Fitting a helical minibinder to a Bacteroidota signal peptide protein

A hydrophobic loop beside charged strands poses a double problem for a binder: nonpolar side chains need covering, yet any polar group buried along with them needs a partner to replace water. The target here, a Bacteroidota protein annotated as a signal peptide protein, presents such a site to a 94-residue minibinder. Nothing has been measured, and all structures and outcomes are computed predictions.

Target sequence: MKILYTLLLSALYILPTYSTPISNNNPDAILGNWKTSEGTAVVQIYKQGNNYYGKIVWLKEPNNPTTGKPRVDAKNSNPAKRNSPLLGLVNLRNFSFHKNNSWKDGKIYDPKSGDDYSCKITMKDPNTIEVRGYIGISLLGRTDVWKRQSNL

Starting binder: SKEEIKKLKKIGFEKLGELRKAYKELKKEVKKNWKKLSKEEQEFFTDLIELLKEDLKMVYEEIKEENDIEDFKEFLIDMEALKKYINNQIKKVQ

The two are predicted to dock like this:
Amino acid sequence: MKILYTLLLSALYILPTYSTPISNNNPDAILGNWKTSEGTAVVQIYKQGNNYYGKIVWLKEPNNPTTGKPRVDAKNSNPAKRNSPLLGLVNLRNFSFHKNNSWKDGKIYDPKSGDDYSCKITMKDPNTIEVRGYIGISLLGRTDVWKRQSNL
Amino acid sequence: SKEEIKKLKKIGFEKLGELRKAYKELKKEVKKNWKKLSKEEQEFFTDLIELLKEDLKMVYEEIKEENDIEDFKEFLIDMEALKKYINNQIKKVQ
């Protein structure tokens, strides 16, 4: 079983020299643009109804280097979606805010594998979230550290 | 309560010890049986061992930092499920 090798890779993060403690539980604090730990994508988190979603709004390498054409969701289990661009892909779905600066019960889609994973997100400070994708139990998973991106 | 959180943390660290023991046994059994594993099985266990190494660091920090009783009880259940998962993988490798 291959687990979470793509946009979620790396537990390595750079601790900020200065960090502001989170002093309140604001569900909408997660809104905005977030750069993945490897710096290869920016995900925009937005609200729809009472739930939170994310879409890829920037890719470091938006085109397939072999063909020169936009990268597509080629591994999607649904053949009808395999030609859809990665840019604009909704890869975070259905997160609900829970206490203690966490968003739970969501899913993250990894286009490199074509797999969905259960996901929870914890905000560590106003500019840092931990995005944890897992299979079944939360301890069988990986955590990626995303940084807020104020400009695209 | 404060006393209930202390009791839960004691249980948490005891369960972490059990997880660390199971993790070490898994590494030992994978190494012992390496040559009879397929290439795909070798990749799987290499990935699993690295994932568990990082998970156990995270588990330690979560036990230290968690003060919500209901969240902690859920975490303890997840730790027990992870131990069962590791023990099942040891059996498969043997």

At the outset, the binder's second and third helices lie against the target loop from I137 to L140, with salt bridges to target R132 and K99. Replacements are always in the binder, and each variant is built on and compared with the running best.

The first variant, D55F+Y85H, changes the aspartate paired with target R132 and a tyrosine resting on target L140. The predicted strength of binding shrinks sharply, and no reliable pose emerges. Phenylalanine cannot form the salt bridge, though either replacement may be responsible.

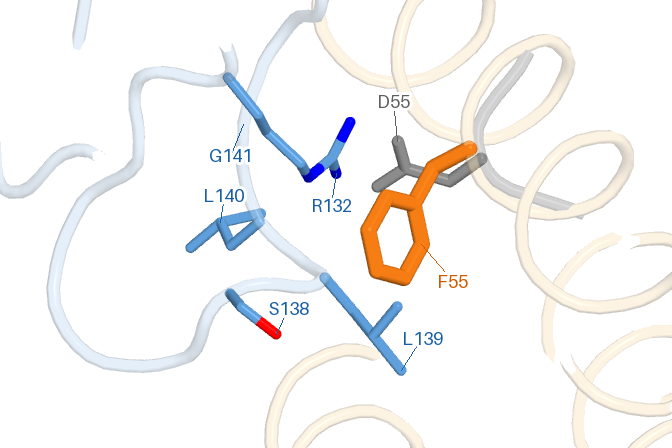
D55F overlaid on the earlier pose near target R132 and S138 to G141, with the old side chain gray, the new one orange and target residues blue. The close-ups each come from a single predicted structure, whose polar contacts are dashed; the text counts only contacts that most of the models share.

In L51T+E54H, the leucine touches target I3, L140 and G141, while the glutamate has no steady partner. Should these replacements be made, recognition of the target is expected to deteriorate. The binder's placement becomes uncertain, perhaps because threonine offers less nonpolar surface.

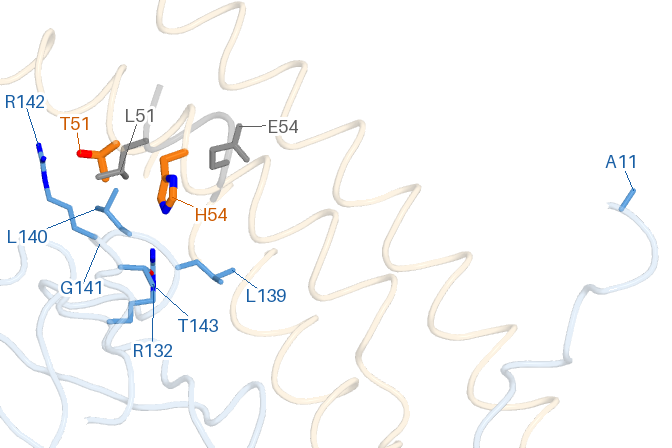
L51T and E54H near target R132 and L139 to T143.

M58E+D71E alters a methionine lying against target R132 and an aspartate grazing target K99, N100 and K104. This variant is predicted to be an affinity-reducing change. No dependable pose is found, so a glutamate near arginine evidently does not guarantee a useful ion pair.

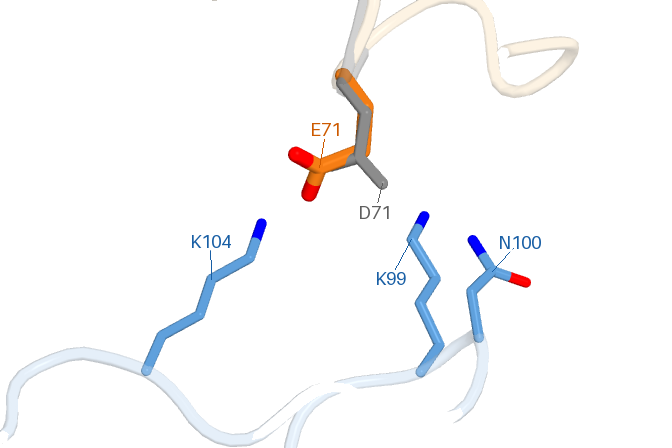
D71E overlaid on the earlier pose near target K99, N100 and K104.

M58W replaces the same methionine alone. What it does to modelled binding is strengthen it, and the variant becomes the running best. Tryptophan keeps the contact with target R132, reaches L139 and T143, and hydrogen-bonds to T143; its broad ring probably covers this mixed surface better. Binder E65 also pairs with target K124, although binder E62 approaches the like-charged target E130.

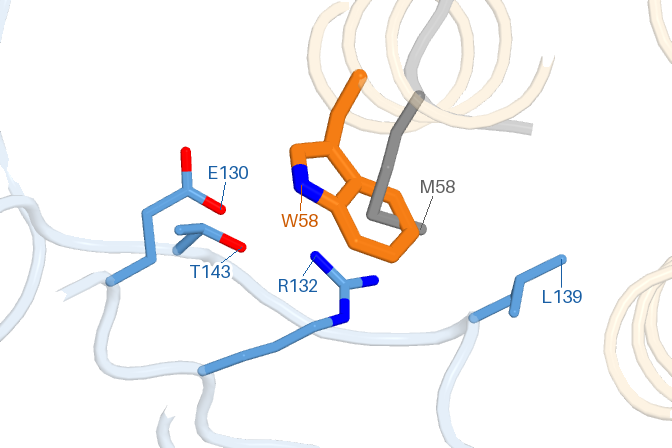
M58W with target E130, R132, L139 and T143.

W58S+E74D+M79F changes that tryptophan, a glutamate skimming target K104 and a methionine on target L139. Its predicted effect on the target is a probable impairment, and a large one. The pose is unresolved; losing the ring is a plausible cause, though not an isolated one.

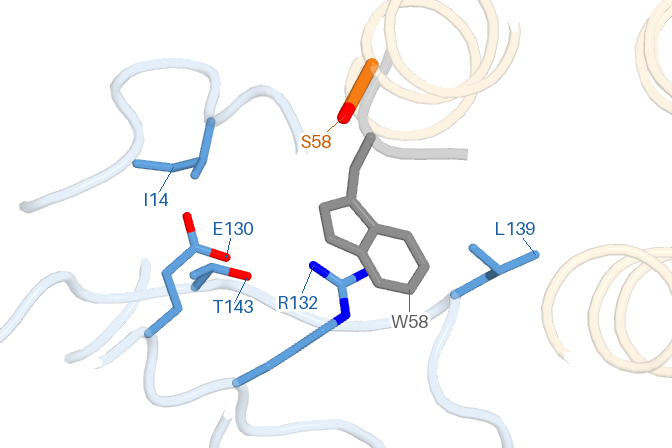
W58S near target E130, R132, L139 and T143.

L51A+F75Y alters residues touching target L140 and L139, respectively. With the running best as the baseline, it greatly lowers predicted affinity and yields no trustworthy pose. Alanine may leave a gap, or the tyrosine hydroxyl may lack a partner.

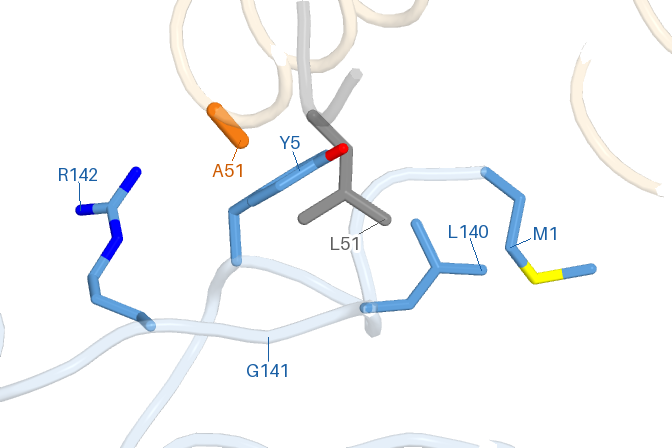
L51A near target L140, G141 and R142.

In V59F+D71N, the valine touches target L139 and the aspartate now hydrogen-bonds to target N100. The computed strength of binding shrinks markedly, with no settled pose. Crowding beside L139 and the loss of a negative charge near target lysines are both possible reasons.

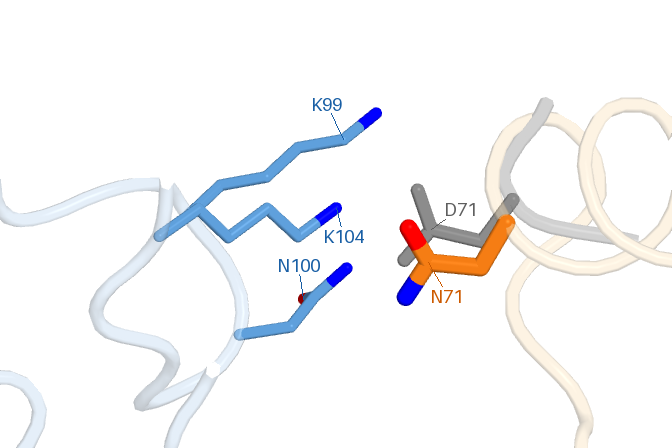
D71N overlaid on the earlier pose near target K99, N100 and K104.

D47W+D55N replaces an aspartate without steady contacts and the one paired with target R132. With these replacements, recognition is expected to improve, and both are carried forward. W47 meets target I135, while N55 hydrogen-bonds to target R132 and the G141 backbone and nestles against L139 and L140. An amide, which both donates and accepts hydrogen bonds, may suit this recess, though the tryptophan could share the credit. The bonds from binder W58 to target T143 and binder D78 to target S138 lapse.

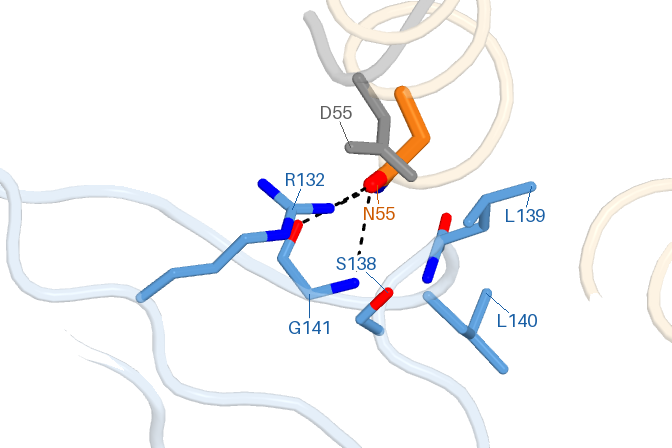
D55N with target R132 and S138 to G141.

E61Q+E65I+M79Q changes a glutamate with no regular partner, the glutamate paired with target K124 and the methionine on target L139. In the modelled complex, this is an affinity-reducing change. Q61 and I65 meet target L15 and Y18, and Q79 stays on L139. Those new contacts near the target's N-terminus apparently do not repay a lost salt bridge and a more polar neighbour for L139.

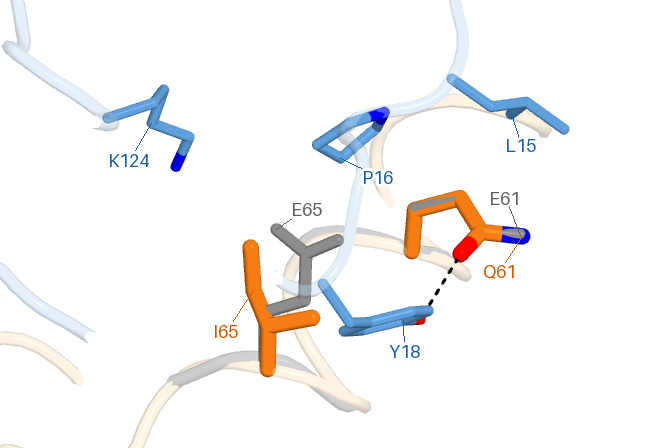
E65I and E61Q with target L15, P16, Y18 and K124, the old binder overlaid on the new pose.

In L48H+L51F+D78E, L48 grazes target L140, L51 touches L140 and R142, and D78 rests on L139. What this does to predicted binding is strengthen it greatly, making a new running best. F51 spans target L140, G141 and R142, while E78 touches I137 and L139 and hydrogen-bonds to both the side chain and backbone of S138. H48 has no steady contact. Binder W58 extends to target K120 and S138, and binder W47 leaves target I135. The wider ring and longer acid probably enclose the loop better, but their contributions cannot be separated.

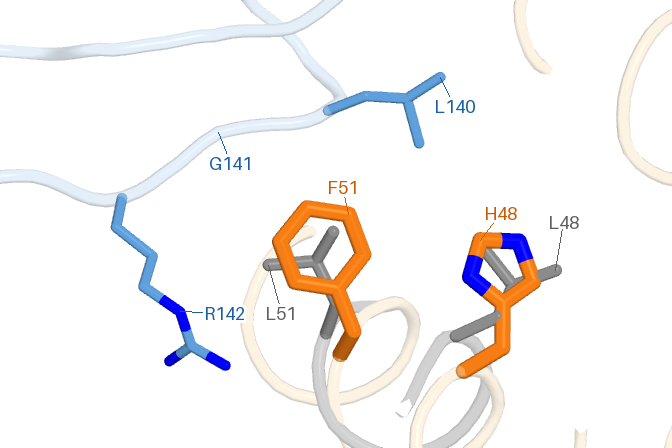
L51F and L48H with target L140, G141 and R142.

N55M+D71F+F75L replaces the amide bonded to target R132 and G141, an aspartate now bonded to target H98 and a ring on target L139. The prediction is a probable impairment, and a severe one. No clear pose remains, perhaps because the new side chains cannot supply the former hydrogen bonds.

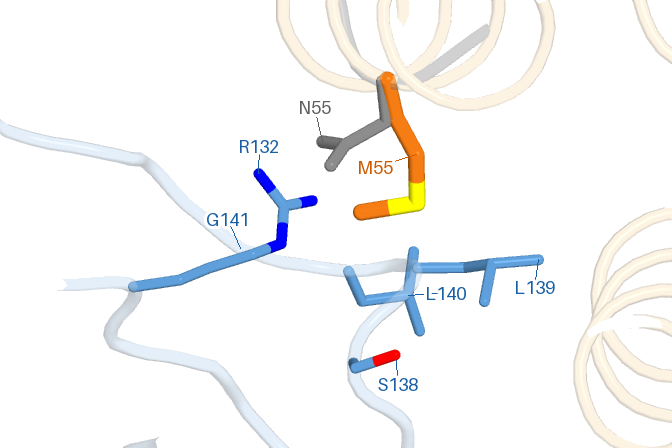
N55M overlaid on the earlier pose near target R132 and S138 to G141.

E70F changes a single glutamate, by now paired with target K99. Against the running best, it lowers computed affinity. The ring only brushes K99, and binder D71 loses its bond to target H98, although binder W58 regains its bond to target T143. This edge of the site seems to prefer charge to bulk.

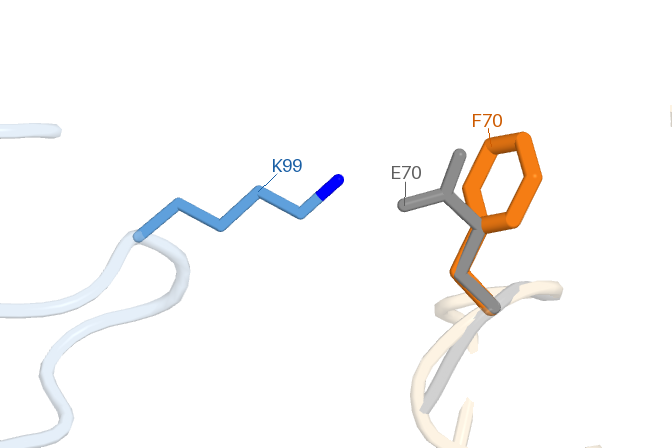
E70F beside target K99, the old binder overlaid on the new pose.

W47Y+N55L alters a tryptophan that now just skims target R142, along with the amide bonded to target R132 and G141. The modelled strength of binding shrinks steeply, and the pose is indeterminate. Leucine resembles asparagine in size but cannot hydrogen-bond through its side chain, which makes it the likelier cause.

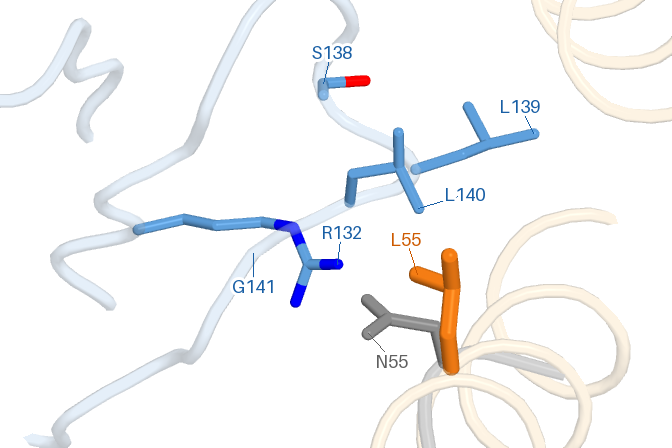
N55L overlaid on the earlier pose near target R132 and S138 to G141.

E65K+E78R+L82W replaces the partners of target K124 and S138 and a leucine touching target I137, L139 and L140. Should these changes be made, recognition is predicted to deteriorate badly. K65 pairs with target E130, but R78 retains only L139 and W82 only L140. Giving up the S138 hydrogen bonds and part of the loop's cover probably outweighs the new salt bridge.

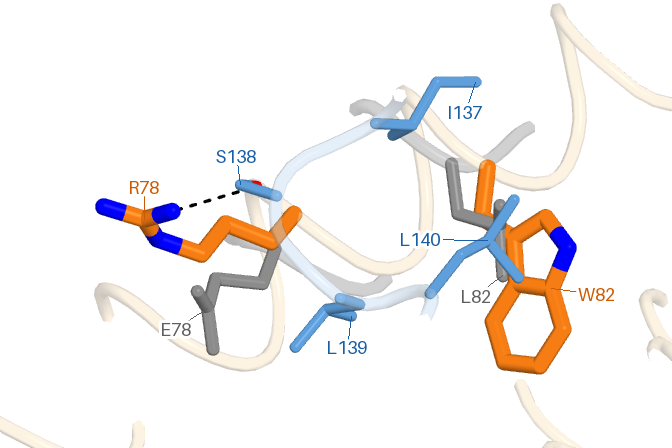
E78R and L82W with target I137 to L140.

D68T+E78Y+L82I changes an aspartate in a binder loop, bonded to target K99 and N100, plus the same glutamate and leucine on the target loop. The variant is computed to be strongly affinity-reducing. It has no convincing pose, possibly because polar anchors in both regions are removed together.

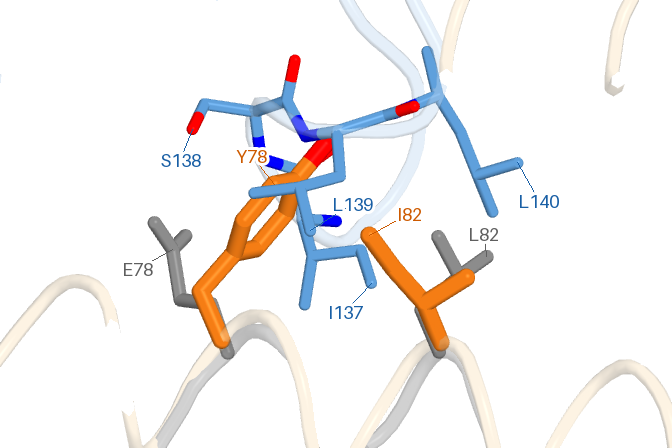
E78Y and L82I overlaid on the earlier pose near target I137 to L140.

N55S, on its own, shortens the residue linking target R132 with G141. What it does to predicted binding is weaken it greatly. Serine bonds to the backbone of target L139 and G141 but loses R132 and the packing against both leucines; binder E70 also loses its salt bridge to target K99. Polarity alone seems insufficient here without the reach to span the recess.

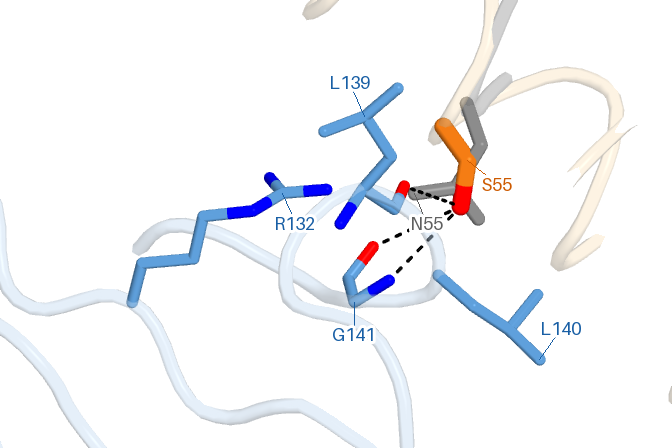
N55S with target R132, L139, L140 and G141.

F51Y+F75L changes the rings lying on target L140 to R142 and on L139, respectively. The modelled result is a probable impairment. Y51 hydrogen-bonds to the backbone of target L140 and G141 but leaves R142. L75 still touches target L139, while binder W58 slips off K120, S138 and L139 toward T143. The new bonds may not offset the altered packing, though neither replacement is tested alone.

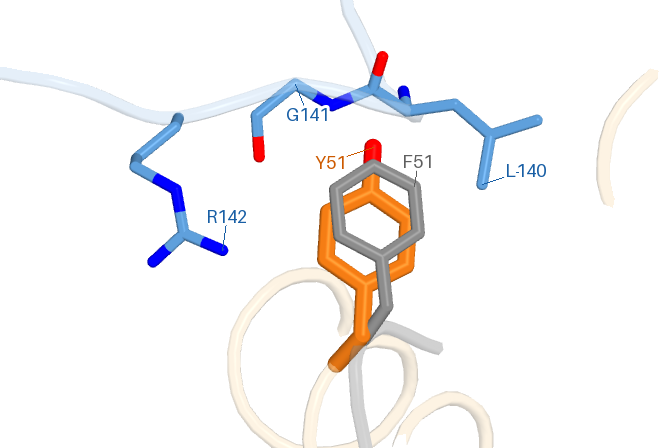
F51Y with target L140, G141 and R142.

The best design overall is the L48H+L51F+D78E variant, which also inherits M58W and D47W+D55N. It is predicted to bind far better than the starting binder, with a confidently modelled interface.

Final binder: SKEEIKKLKKIGFEKLGELRKAYKELKKEVKKNWKKLSKEEQEFFTWHIEFLKENLKWVYEEIKEENDIEDFKEFLIEMEALKKYINNQIKKVQ

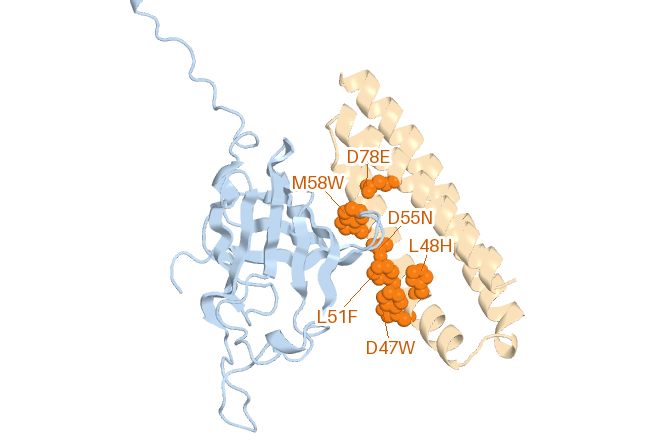
The final complex, with the target pale blue, the binder pale orange and side chains that differ from the start as orange spheres.

The predictions favor a binder that encloses target I137, L139 and L140 with V59, F75, M79, A81, L82 and Y85, flanked by aromatic rings at binder positions 51 and 58. Within this cover they favor asparagine at 55, bridging target R132 and the G141 backbone, and glutamate at 78, reaching target S138. At the rim, they favor acids at binder 65, 68, 70 and 71, facing target K124, K99, N100 and H98. The clearest things to avoid are serine at 55 and phenylalanine at 70. Combined replacements also argue, less directly, against nonpolar residues at 55, small ones at 51 or 58, and arginine or tyrosine at 78.